The target was a DUF2087 domain-containing protein from Actinomycetes, with the sequence: MTPQDIVGLLAEPGRLRVFSAVVLGAGTPSEVTRSAGVPVKEARAALRRLQDGGLVDVADGALRARTAHLKDAARRAARNEDSPRPTVDHGTGDERVETLLRTFLRDDGERIRRLPRQFGRQRIVLHHLAHRSFDAATEYPEREVNDILRGWCEGAEIDHVTVRRHLVDHCLLAREDGVYRLREDARAVL

The starting design was a minibinder of 63 residues: MSRTIFDSWSPRTRRAFARLIRALIRRGDPDLLAFAMRQVRAFGAPPSLEREVRRAMRRVRAA

This is the structural model for those sequences.
Amino acid sequence: MTPQDIVGLLAEPGRLRVFSAVVLGAGTPSEVTRSAGVPVKEARAALRRLQDGGLVDVADGALRARTAHLKDAARRAARNEDSPRPTVDHGTGDERVETLLRTFLRDDGERIRRLPRQFGRQRIVLHHLAHRSFDAATEYPEREVNDILRGWCEGAEIDHVTVRRHLVDHCLLAREDGVYRLREDARAVL
Amino acid sequence: MSRTIFDSWSPRTRRAFARLIRALIRRGDPDLLAFAMRQVRAFGAPPSLEREVRRAMRRVRAA
Repeated sequence: MTPQDIVGLLAEPGRLRVFSAVVLGAGTPSEVTRSAGVPVKEARAALRRLQDGGLVDVADGALRARTAHLKDAARRAARNEDSPRPTVDHGTGDERVETLLRTFLRDDGERIRRLPRQFGRQRIVLHHLAHRSFDAATEYPEREVNDILRGWCEGAEIDHVTVRRHLVDHCLLAREDGVYRLREDARAVL
Repeated sequence: MSRTIFDSWSPRTRRAFARLIRALIRRGDPDLLAFAMRQVRAFGAPPSLEREVRRAMRRVRAA
């Protein structure tokens, strides 16, 4: 079963709610109906479809989610064996920004490939990183900031200390007394 | 702004998806976390939920 097959199975709202109920421990159609908020006839149709797709089975008389198939799908996608990679949509709504992010972020959208040398382009990439990584209402100790940034810098030539300094220099993070917070009023494009 | 599949769902369906993702997070398995991240992105779930998965993935890598 391909990752696209799983998305197709879960895209239907009633079927998604049924699958979520089974993952959370619903073992009978009655429990599924109650948890998913669908009529029993709809729940049975959804369960049949999920069983045919290999996401649910019955073991010892109880419904079970087939987590082994989910793991296999994740492994196949990670190996990139037989599907073209879909273009990552970072959700910015600006095609120029999306193109820049695809250039400077890795294909998973979670790691830096490299930082732009031009200040304006660098700011756009760092603004995206900051707003995906930090909540405006939360204060972060430096150790936690470093842990987050190490993830972004994994495999890149640039290190997390340099990225942290740039984030402060661009006024995307504010630092005071060893505590960091997101400057949510900073715009990506000046 | 683009409308995502997630945004087209009812509140009940959005909550069910979030509960599914959080159940996968509690399992702590790297492959299930990768699966969860793929679903979050495919359906266009909010950045806050994506951050929960990313945080869990980093925690597992550090262990």

The site was largely helical. The binder's first helix lay along target residues P13 to L24, and its second covered the nonpolar I6, V7, L10 and L70, beside the basic K71 and R75. Its third helix met a polar region around target E110, R132 and D135. All structures here were predicted, and every binding outcome was computed from them rather than measured. Each candidate was built on, and compared with, the best design so far, called the reference.

After Q to M at position 39, the binder showed a large predicted gain in affinity over the starting design. This second-helix glutamine had grazed target I6, V7 and L10, and methionine likewise only brushed V7 and L10. Elsewhere, binder W9 gained packing and a backbone hydrogen bond with target A11. A nonpolar side chain probably suited this hydrophobic patch better than an amide, which is costly to withdraw from water. The candidate became the reference.

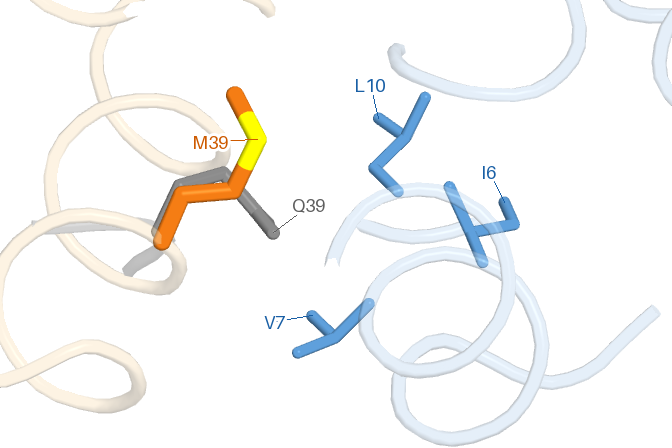
Q to M at position 39 beside target I6, V7 and L10, with the old side chain gray, the new one orange and target residues blue. These views use one predicted model apiece and draw its polar contacts as dashes; a bond that most other predictions lack is treated as absent in the text.

W to L at position 9, together with F to L at position 43, gave what was predicted to be a much worse binder. The loop residue W9 had rested on target A11, P13 and L16, and F43, in the second helix, on target V7, L10 and A11. The candidate could not be placed reliably. Lost aromatic surface was a plausible cause, but this pair alone could not show which substitution mattered.

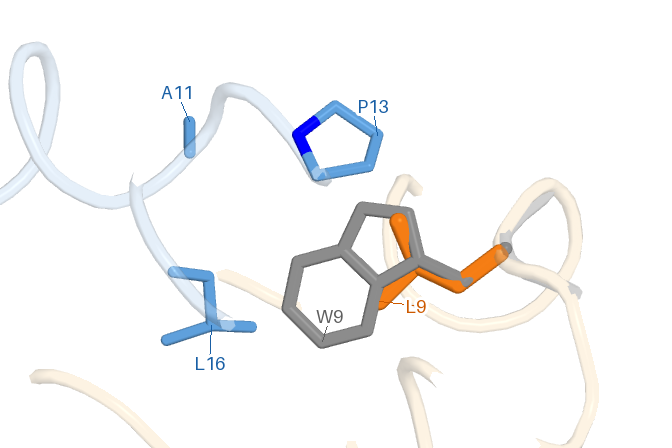
W to L at position 9, laid onto the reference pose, with target A11, P13 and L16.

With W to F at position 9 and S to Y at position 48 in place, the modeled binder fell far short of the reference. Phenylalanine kept contact with target P13 and L16 but lost both packing and the hydrogen bond at A11. The tyrosine, in the third helix, settled against target D135. Loss of the indole's hydrogen bond donor may have hurt, although the tyrosine could not be excluded.

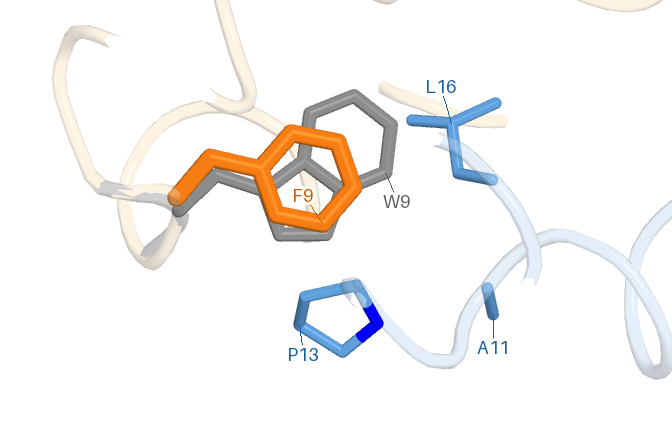
W to F at position 9, with the old binder laid onto the new pose beside target A11, P13 and L16.

Once A to L at position 23 was present, the binder's hold was expected to loosen greatly. This first-helix alanine had only skimmed target V23 and L24, and no dependable pose emerged with leucine. The light contact probably did not mean there was room for a larger side chain.

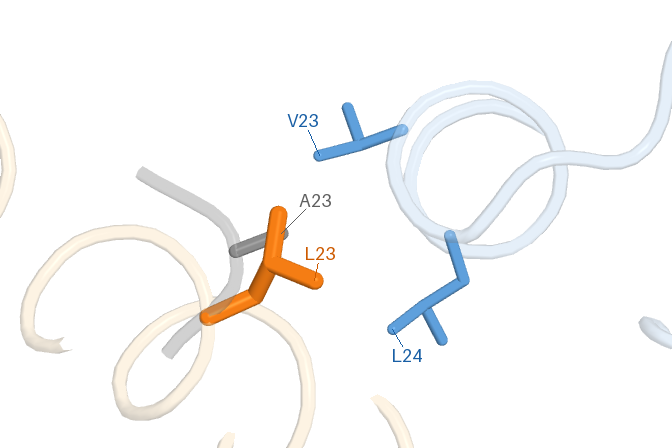
A to L at position 23, with target V23 and L24.

When L to F at position 20 and D to Y at position 31 were modeled, the complex was strongly destabilized. In the first helix, phenylalanine met target F19 and V23 as leucine had. In the second, tyrosine lay against target K71, A74 and R75 but gave up the aspartate's salt bridge to R75. Either the lost charge pairing or the added bulk could have been responsible.

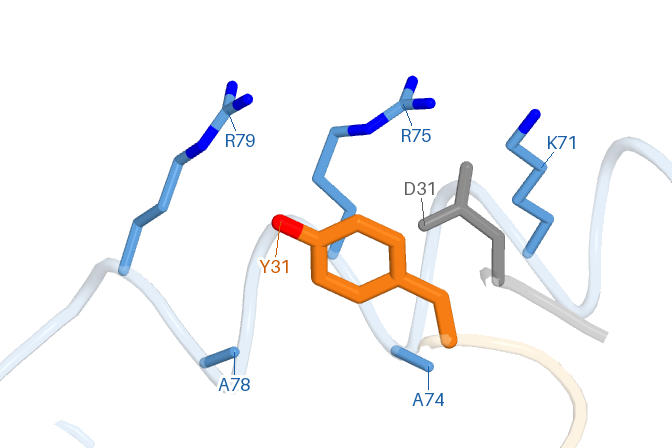
D to Y at position 31, with target K71, A74, R75, A78 and R79.

After L to A at position 33 and F to L at position 43, the binder gained predicted affinity over the reference. Position 33, in the second helix, had no consistent target contact in either form. L43 only brushed target V7 and A11, where phenylalanine had packed, but binder M39 now sat firmly against target V7 and L10. The smaller residue may have let the methionine settle, though neither substitution was tested alone. Both were carried into the new reference. Since L43 was tolerated here, its earlier failure alongside L9 more likely arose at position 9.

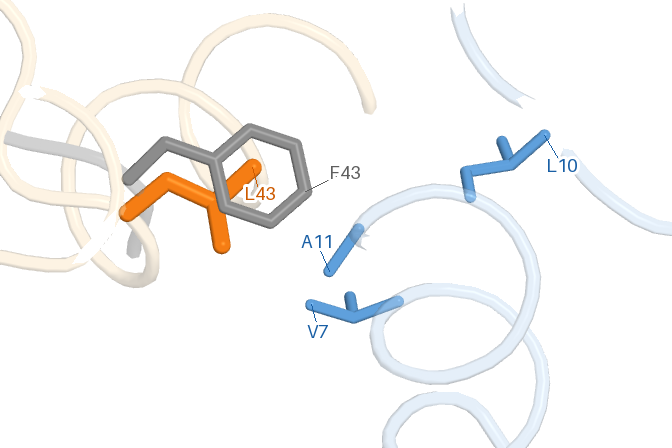
F to L at position 43, with target V7, L10 and A11.

L to M at position 43, paired with M to Q at position 57, was computed to be a roughly neutral change. M43 made fuller contact with target A11, and Q57, in the third helix, just reached target E110 from a position that had lacked a regular partner. These small additions brought no evident benefit, and the reference was kept.

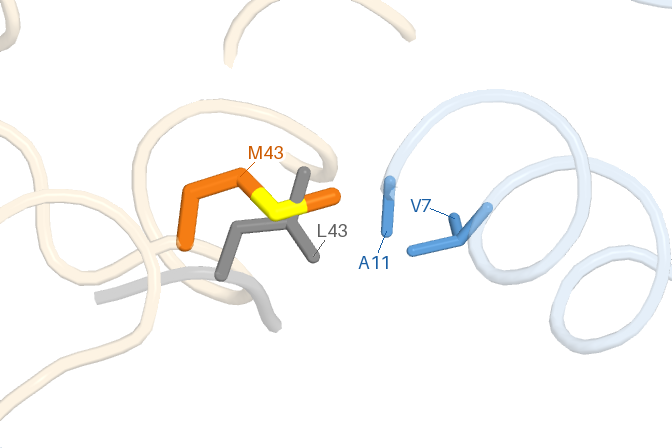
L to M at position 43, with target V7 and A11.

With A to Q at position 16 in place, the binder was predicted to underperform the reference. This first-helix position kept its packing on target R17 and its backbone hydrogen bond to S20, and glutamine added a hydrogen bond to the backbone of target S35. The contacts did not explain the loss, though immobilizing a long polar side chain may have cost more than the bond returned.

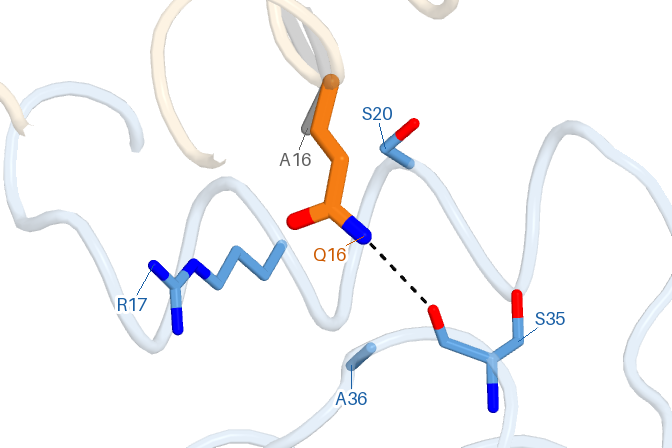
A to Q at position 16, with target R17, S20, S35 and A36.

Given R to K at position 19 and L to G at position 20, the binder's computed hold loosened sharply. R19 had leaned on target L24, and L20 had covered target F19, S20 and V23. No trustworthy placement was found for the candidate. Glycine removes the packing side chain and tends to weaken helices, making it the likelier cause, but the lysine's effect was not separated.

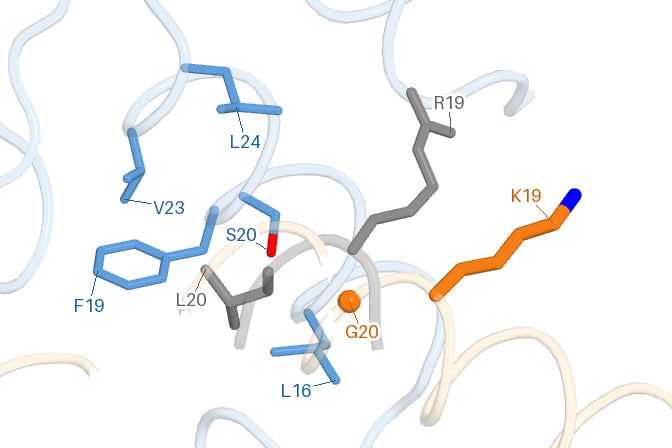
L to G at position 20 and R to K at position 19, with target L16, F19, S20, V23 and L24.

When R to W at position 12 was modeled, the stability of the complex was essentially unaffected. This first-helix arginine had touched target R17 despite their like charges. Tryptophan removed that pairing, spread over target R17, A36 and G37, and hydrogen bonded to the A36 backbone. The extra contacts apparently counted for little, and the substitution was not retained.

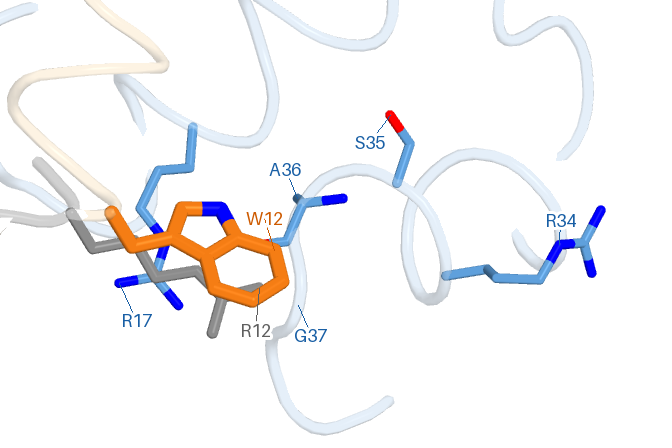
R to W at position 12, with target R17, R34, S35, A36 and G37.

After L to M at position 43 alone, predicted affinity was on a par with the reference, which stayed in place. Methionine pressed more closely on target V7 and A11, and binder R41 gained a hydrogen bond to the backbone of target D108. Either aliphatic side chain seemed adequate at position 43.

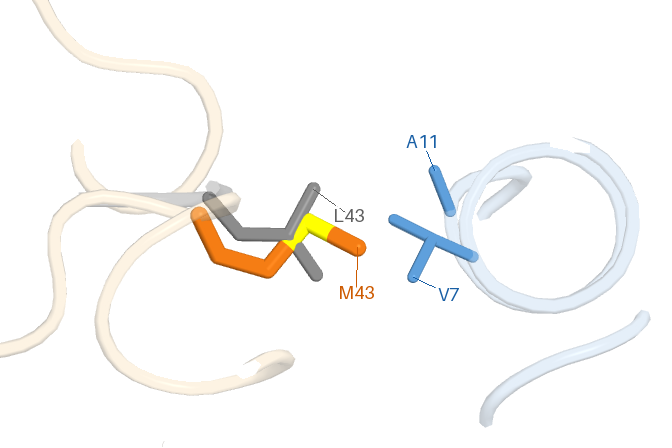
L to M at position 43, beside target V7 and A11.

T to Y at position 13 yielded a far poorer binder in the prediction. In the first helix, threonine had fitted against target P13 and R17 and hydrogen bonded to R17. The tyrosine candidate had no well-defined binding position, suggesting that the ring was too large for this spot.

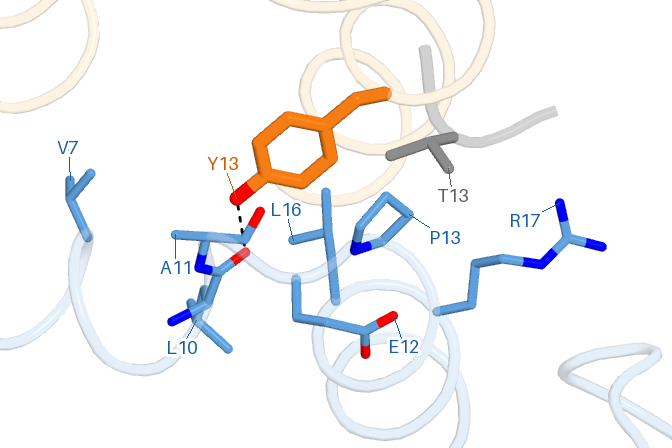
T to Y at position 13, with target V7, L10, A11, E12, P13, L16 and R17.

With R to E at position 12 and L to M at position 43 in place, the modeled binder appeared to match the reference and did not replace it. Glutamate made only glancing contact with target R17 and formed no salt bridge, while methionine again met target V7 and A11. Since M43 alone had been neutral, the charge at position 12 probably mattered little.

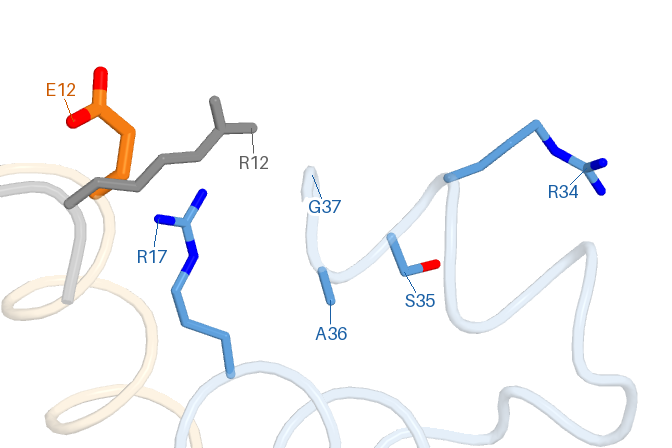
R to E at position 12, with target R17, R34, S35, A36 and G37.

Once T to D at position 13 and D to E at position 31 were present, the binder's hold was predicted to weaken greatly. D13 formed a salt bridge with target R17 in place of threonine's packing and hydrogen bond there, and E31 preserved the bridge to target R75. However, the binder shifted, and its E50 and R51 lost their contacts with target R132. Locally attractive charge pairs may thus have come at the expense of the wider fit, though neither substitution could be singled out.

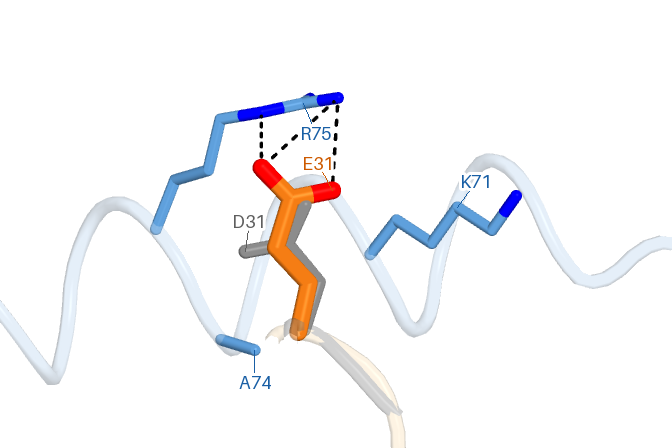
D to E at position 31, with the old binder laid onto the new pose beside target K71, A74 and R75.

When R to G at position 19 and D to E at position 29 were modeled, the complex was markedly destabilized. Glycine scarcely reached target L24, on which the arginine had rested. In the loop, E29 kept the salt bridge to target K71 but no longer packed against it. Lost packing at either position, or a more flexible first helix, could have accounted for the result.

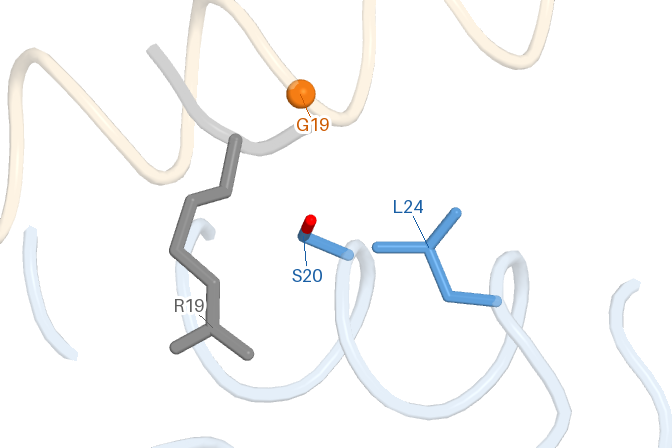
R to G at position 19, with target S20 and L24.

After L to M at position 32, the binder showed a large loss in predicted affinity. This second-helix position still contacted target T67, L70 and K71, but binder F35 lost its packing on target A73, and binder R41 its salt bridge with target E110. Leucine's branched shape may have seated the helix in a way that flexible methionine could not.

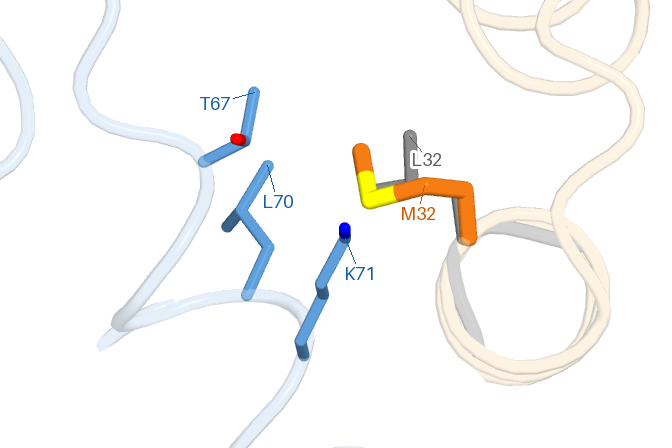
L to M at position 32, with the old binder laid onto the new pose beside target T67, L70 and K71.

The best design overall combined L to A at position 33, Q to M at position 39 and F to L at position 43. It had a confidently modeled interface and was predicted to bind far better than the start. Its sequence was: MSRTIFDSWSPRTRRAFARLIRALIRRGDPDLAAFAMRMVRALGAPPSLEREVRRAMRRVRAA

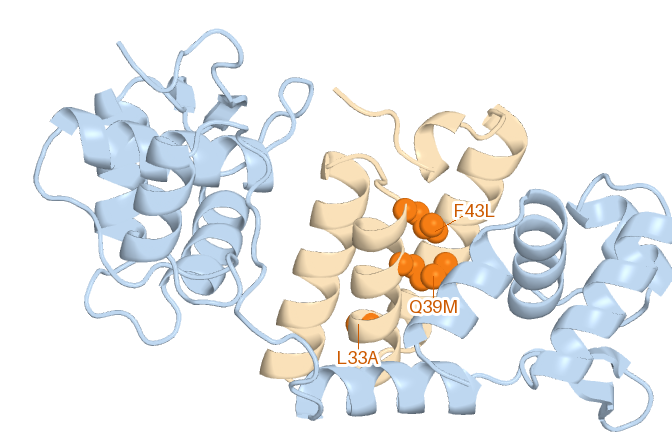
The final complex, with the target pale blue, the binder pale orange and the side chains that differ from the start as orange spheres.

Taken together, the predictions favored a closely fitted nonpolar interface bordered by charge pairs. The clearest gain came from methionine at binder position 39, facing target V7 and L10, with leucine or methionine serving equally at nearby position 43. The favored binders kept W9 for packing and its hydrogen bond to target A11, small residues at positions 13, 16 and 23, L20 against target F19 and V23, and L32 against target L70. They also kept R19 on target L24 and the aspartates at 29 and 31 opposite target K71 and R75, although positions 9, 19, 20, 29 and 31 were varied only in paired substitutions. Binder F35 and the third helix's salt bridges contributed contacts but went untested, while position 12 accepted very different side chains. The predictions disfavored added bulk at the small first-helix positions, candidates with glycine in that helix, and even a mild change of shape at position 32. An extra hydrogen bond or salt bridge was not in itself a sign of better predicted binding.